Designing a minibinder for a Post-SET domain-containing protein

The target is a Post-SET domain-containing protein from Actinomycetota, or possibly one domain of it.

Target sequence: MNAELVRIATTEAIFRNVNERIAESAQRFDADEAEFVCECGDRSCTHRLETPLDDYERVRAKPTRFLLAPGHEDGAIEKVVEQRGRFQVVEKFERTVVATVRSLNPRKPKPA

The starting design is a helical minibinder of 85 residues: QKSLSLFLSSKYKRLASAFLSTFLSFLIRFGLKSEKYPEILEEFEEFLREAIEIYIENGLSEDEIMEEIEDVVERLVKAFLNANQ

The site runs along a target helix, where nonpolar Ile14, Phe15, Val18 and Ile22 lie among polar residues such as Arg7, Asn17 and Arg21. It also takes in the target's Cys38 to Thr46 loop and a helical patch around Leu104. All structures here, and all verdicts on whether binding rises, falls or holds, are computed rather than measured. Each mutant is made from and compared with the baseline, the best design so far.

What do F47H and N82A do to the starting design?

Result: Predicted binding is essentially unchanged, and neither mutation is kept. In binder helix 3, Phe47 lies against target Ala13, Ile14, Asn17 and Leu104. Histidine fills much the same place and hydrogen-bonds to Asn17 and the Ala13 backbone. In helix 4, Ala82 gives up a hydrogen bond to target Thr46. The gains and losses may cancel, or each may matter little.

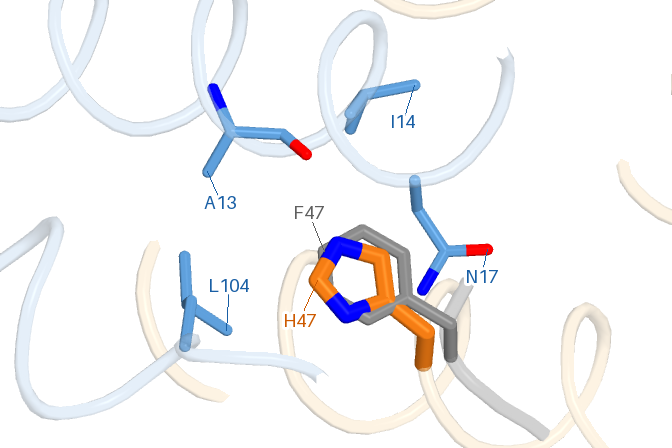
F47H beside target Ala13, Ile14, Asn17 and Leu104, with the old side chain gray, the new one orange and target residues blue. Throughout, dashed lines are the polar contacts of just the one model drawn; the text goes by what most predictions agree on, which may be fewer bonds.

What happens when F47H comes with K33S, K36Q and V72D?

Result: The modelled interaction gets much weaker, so the baseline stays. Binder Lys33 and Lys36 normally touch target Phe29 and Arg28, while Val72 meets Ile14 and Phe15. The mutant cannot be placed reliably. Burying aspartate against that nonpolar pair is a plausible cause, though it is not tested alone.

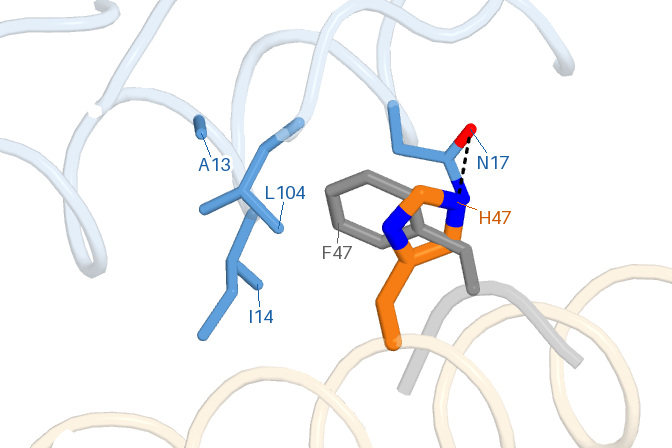
F47H with target Ala13, Ile14, Asn17 and Leu104.

How does the binder respond to L32T and F47Y?

Result: It is about as good a predicted binder, and the baseline stands. Thr32, in a binder loop, turns a glancing contact with target Ser25 into a hydrogen bond. Tyr47 keeps only Asn17 among phenylalanine's target partners, perhaps because its hydroxyl displaces the ring.

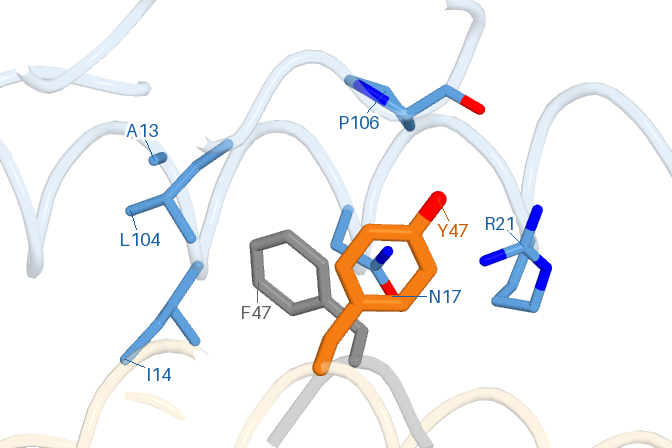
F47Y near target Ile14, Asn17 and Leu104.

What follows from K33M, E43I, L76Y and A83D?

Result: Predicted binding is reduced, and the set is dropped. Isoleucine cannot make binder Glu43's salt bridge to target Arg21, and tyrosine may crowd target Phe15 and Val18, where Leu76 fits. Asp83 could also be repelled by target Glu35. Without a dependable model of the complex, these remain guesses.

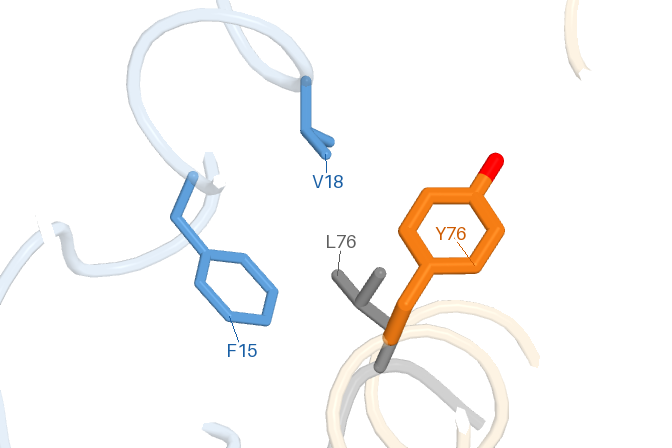
L76Y beside target Phe15 and Val18.

What is the effect of E50L with E68H?

Result: The modelled interaction holds roughly steady, and the baseline is retained. Binder position 50 only grazes target Leu104 either way. His68 loses glutamate's salt bridges to target Arg7 and Arg43, but still rests on Arg7 and hydrogen-bonds to Thr11. New contacts from binder Tyr55 and Leu60 to target Val6 and Ala3 may help compensate.

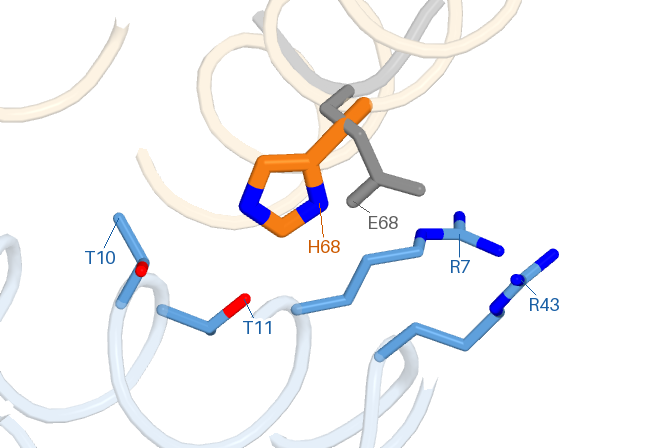
E68H among target Arg7, Thr10, Thr11 and Arg43.

How do K33I and Y55T fare?

Result: There is no real change in predicted binding, and neither is adopted. Binder Ile33 leaves target Phe29, and the smaller Thr55 reaches target Thr10 but no longer Arg7. Contacts elsewhere come and go, with binder Ala51 gaining target Leu104, which suggests that the interface can adjust to these losses.

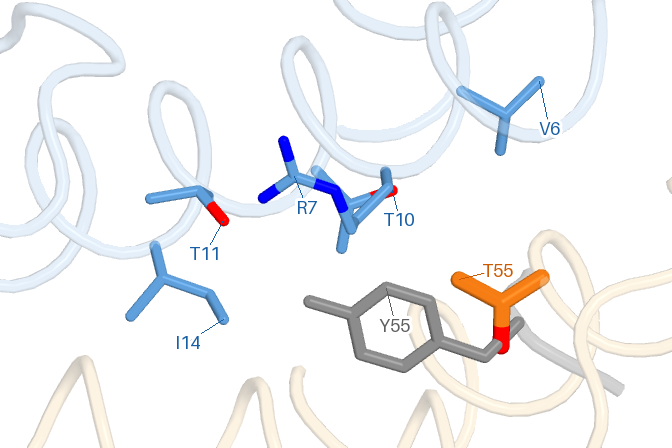
Y55T near target Val6, Arg7 and Thr10.

What comes of pairing E68K with A79N?

Result: This is a far poorer predicted binder, and it is discarded. Lys68 puts a positive charge where the binder's glutamate pairs with target Arg7 and Arg43, so repulsion is likely. Asn79 also adds bulk where alanine sits against target Thr46. No trustworthy bound structure emerges to show either effect.

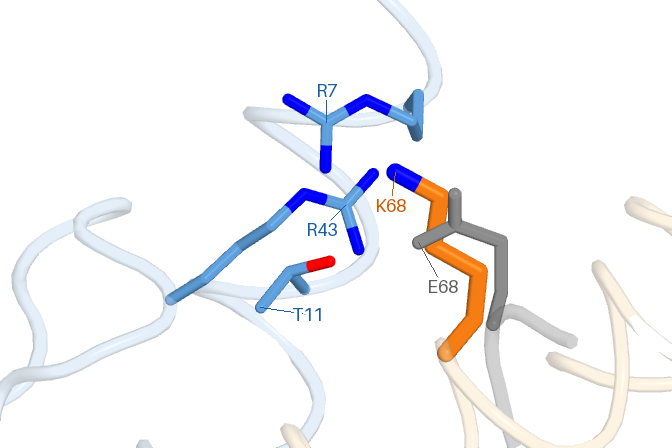
E68K overlaid on the baseline pose, with target Arg7, Thr11 and Arg43.

What do F44M and E50W do in helix 3?

Result: Predicted binding is greatly improved, and this mutant becomes the baseline. The flexible Met44 keeps phenylalanine's contacts with target Val18 and Arg21, though not Asn17. Trp50 lies against target Ser103 and Leu104, so its broad ring may cover a patch that glutamate and leucine hardly reach. Binder Tyr55 and Glu68 also gain hydrogen bonds to target Thr11. Neither mutation can be credited alone.

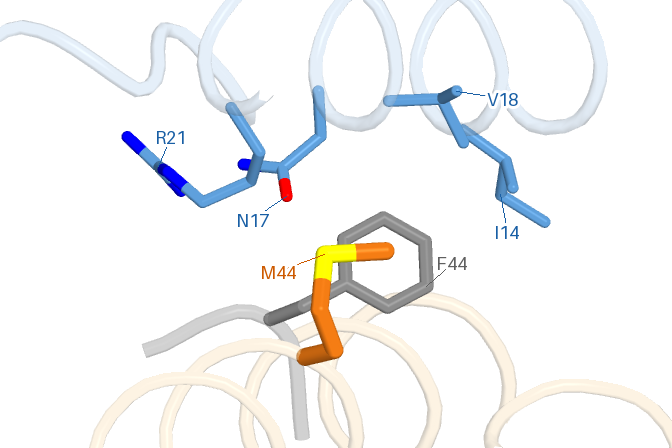
F44M with target Ile14, Asn17, Val18 and Arg21.

How does this baseline respond to F23I, F30Y, Y55W and D71S?

Result: The modelled interaction gets much stronger, and all four are carried forward. Trp55 gives up the hydrogen bond to target Thr11 but spreads beyond Arg7 and Thr10 onto Val6 and Ile14. In binder helix 2, Tyr30 settles against target Ser25, while Ile23 keeps Val18 and releases Arg21. Ser71 still touches target Arg43, without aspartate's salt bridge. Broader packing plausibly outweighs the lost polar bonds.

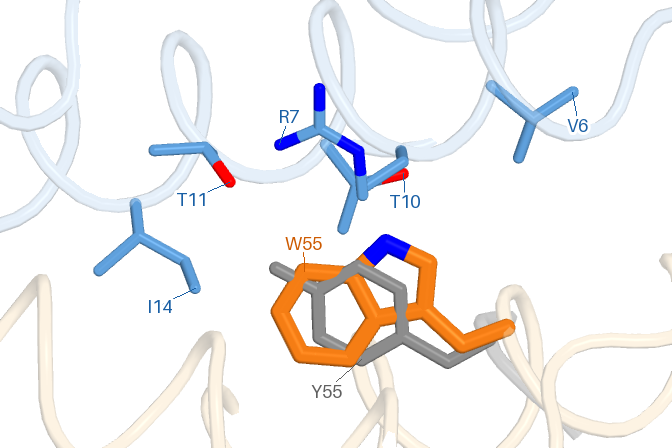
Y55W with target Val6, Arg7, Thr10, Thr11 and Ile14.

What happens with R75Y and F80V in helix 4?

Result: Predicted binding falls sharply, and the baseline stays. Binder Arg75 hydrogen-bonds to the target backbone at Cys40, Asp42 and Cys45, a network that tyrosine's single hydroxyl is unlikely to replace. Valine also has less reach than Phe80, which touches target Ile22 and Val37. The mutant's placement is uncertain, and either loss could matter.

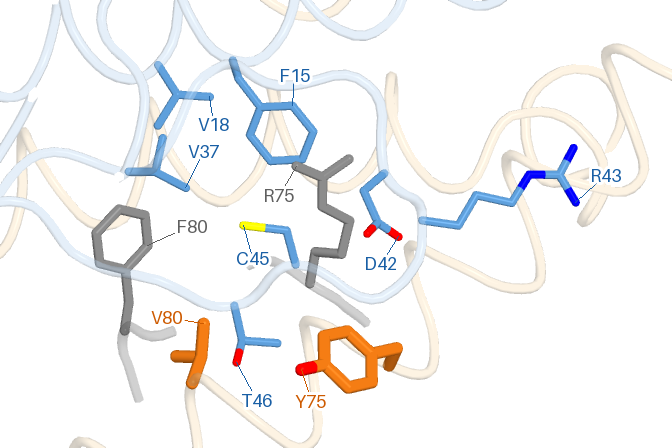
R75Y and F80V overlaid on the baseline pose, with target Phe15, Val37, Asp42 and Cys45.

Where do L32Y, F47K, L60A and A83R lead?

Result: They give a much poorer predicted binder, which is set aside. Its contacts cannot be read with confidence. Lys47 would bring charge near target Ile14 and Leu104, Ala60 shortens a side chain resting on target Ala3 and Arg7, and Arg83 would face the like charge of target Arg48.

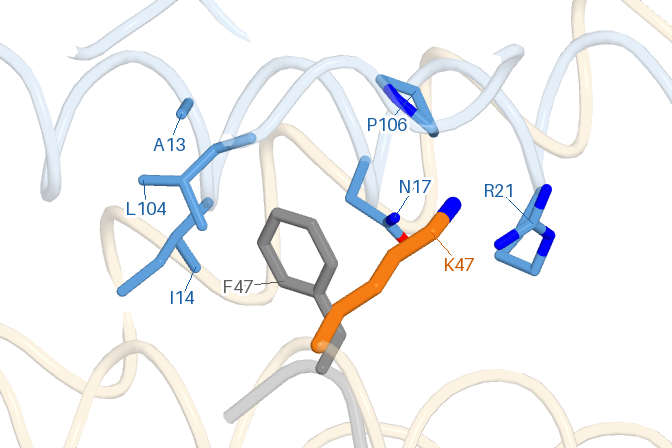
F47K overlaid on the baseline pose, with target Ile14, Asn17 and Leu104.

What is the effect of F26N with I40Y?

Result: Predicted binding stays about level, and neither is kept. Binder Asn26 largely loses phenylalanine's contact with target Ile22. Tyr40 leans on target Arg21, which isoleucine only brushes, and hydrogen-bonds to Glu24. One change may offset the other.

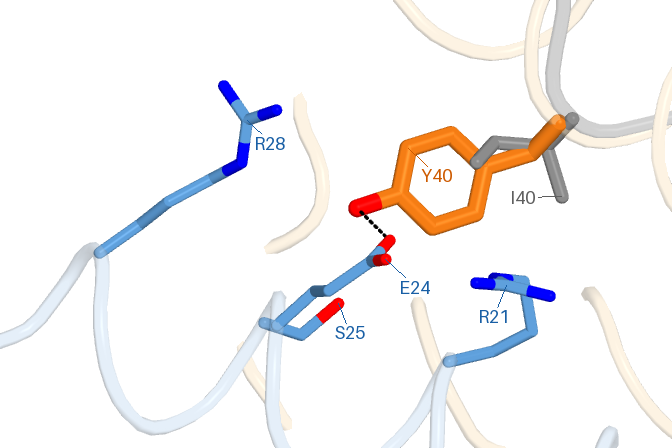
I40Y beside target Arg21, Glu24, Ser25 and Arg28.

How do L32F, F47H, E67D and F80L fare together?

Result: The modelled interaction is far weaker, so the baseline holds. Asp67 shortens the binder side chain that pairs with target Arg43, and Leu80 removes the ring lying on target Ile22 and Val37. F47H is tolerated in an earlier mutant, and binder Leu32 makes little contact. Small losses may add up, but no reliable structure explains the drop.

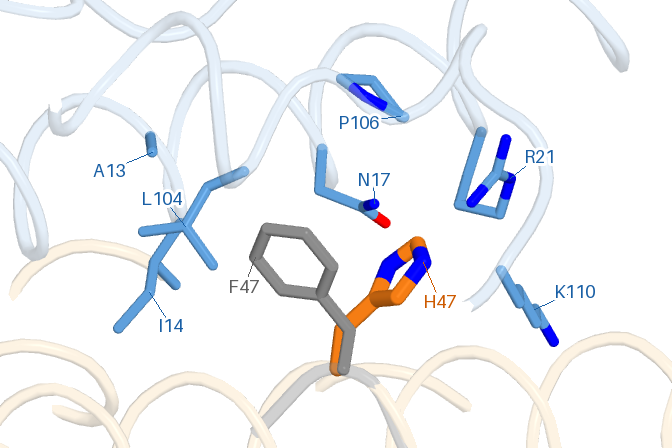
F47H overlaid on the baseline pose, with target Ala13, Ile14, Asn17 and Leu104.

What do two aspartates, I54D and L60D, do?

Result: Predicted binding is greatly reduced, and both are dropped. Binder Ile54 normally covers target Leu104, and Leu60 meets Ala3 and Arg7. The mutant finds no convincing position on the target. Short, charged side chains probably lose this packing and are costly to remove from water, even with an arginine nearby.

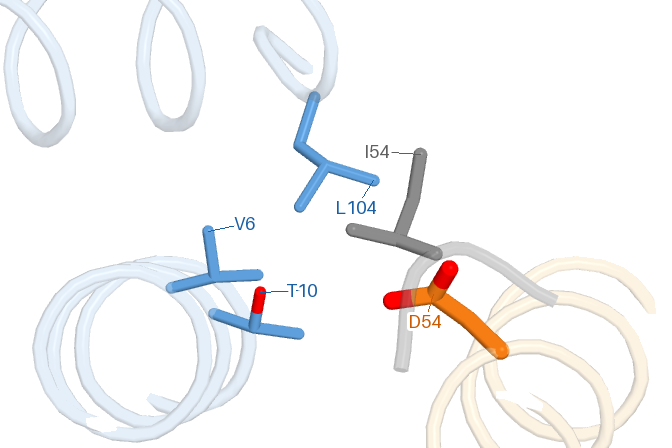
I54D overlaid on the baseline pose, with target Val6, Thr10 and Leu104.

What happens when the reversion M44F is paired with F80L?

Result: The mutant is a poorer predicted binder, so Met44 and Phe80 remain. Phe44 touches target Asn17, Val18 and Arg21, just as methionine does in the current baseline. Leu80 makes no lasting contact, and target Ile22 also loses binder Phe26 and Leu27. Thinner packing around Ile22 may explain the decline, though either mutation could contribute.

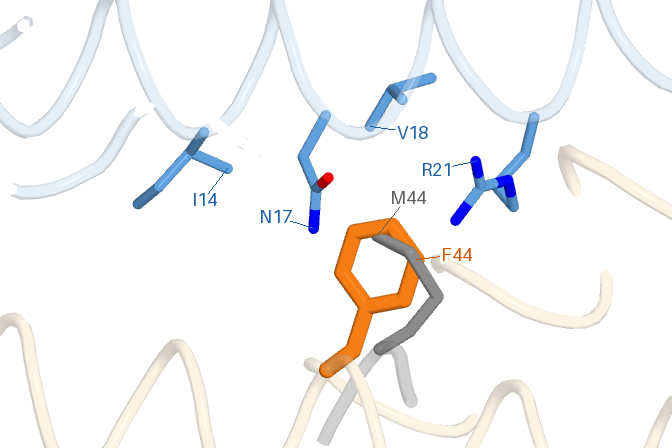
M44F with target Ile14, Asn17, Val18 and Arg21.

What follows from F26I and E68W?

Result: The modelled interaction weakens greatly, and the baseline is kept. Tryptophan cannot form binder Glu68's salt bridges to target Arg7 and Arg43, and Ile26 removes a ring from beside target Ile22. Earlier mutants tolerate His68 and Asn26, so tryptophan's bulk is a reasonable suspect, but the bound arrangement is too uncertain to tell.

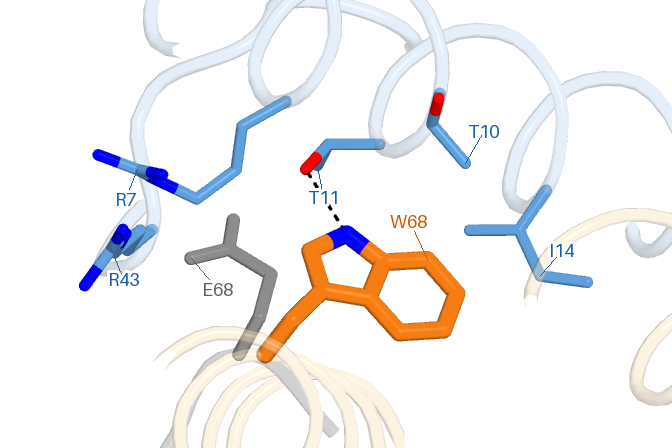
E68W among target Arg7, Thr11, Ile14 and Arg43.

How does the binder respond to I23H, F47N, L60I and E68K?

Result: Predicted binding drops steeply, and none is adopted. No clear binding mode emerges. Lys68 would again face the target's arginines, while His23 and Asn47 would put polar groups against target Val18 and Ile14. Ile60 is chemically milder, but its share is unknown.

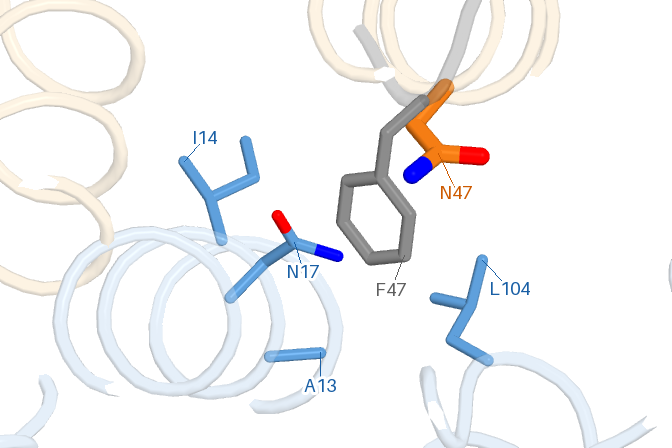
F47N overlaid on the baseline pose, with target Ala13, Ile14, Asn17 and Leu104.

The best design overall carries F23I, F30Y, F44M, E50W, Y55W and D71S. It is a far better predicted binder than the start, with a confidently modelled interface.

Final sequence: QKSLSLFLSSKYKRLASAFLSTILSFLIRYGLKSEKYPEILEEMEEFLRWAIEIWIENGLSEDEIMEEIESVVERLVKAFLNANQ

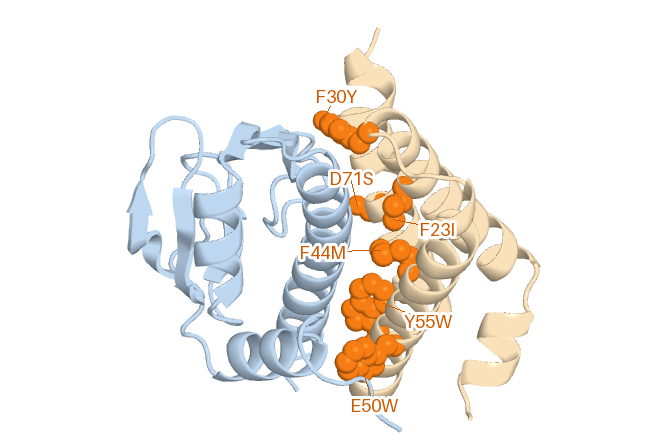
The final complex, with the target pale blue, the binder pale orange and side chains that differ from the start as orange spheres.

The predictions favor broad nonpolar coverage of the target helix, with binder Trp55 over Val6 to Ile14, Val72 and Leu76 on Phe15, Ile23 and Met44 on Val18, and Phe80 on Ile22 and nearby Val37. Binder Tyr30 meets target Ser25, while Phe47, Trp50 and Ile54 gather around target Leu104. Only mutants with a ring at binder position 47 preserve predicted binding. Among polar residues, the favored design keeps Arg75 bonded to the backbone of the target's cysteine-rich loop, and Glu67 and Glu68 facing the basic patch of target Arg43 and Arg7.

The predictions disfavor mutants with charge at the binder's nonpolar positions 47, 54, 60 and 72, lysine or tryptophan at 68, loss of Arg75, or a smaller side chain at 80. Because every mutant combines several mutations, each of these preferences is an inference.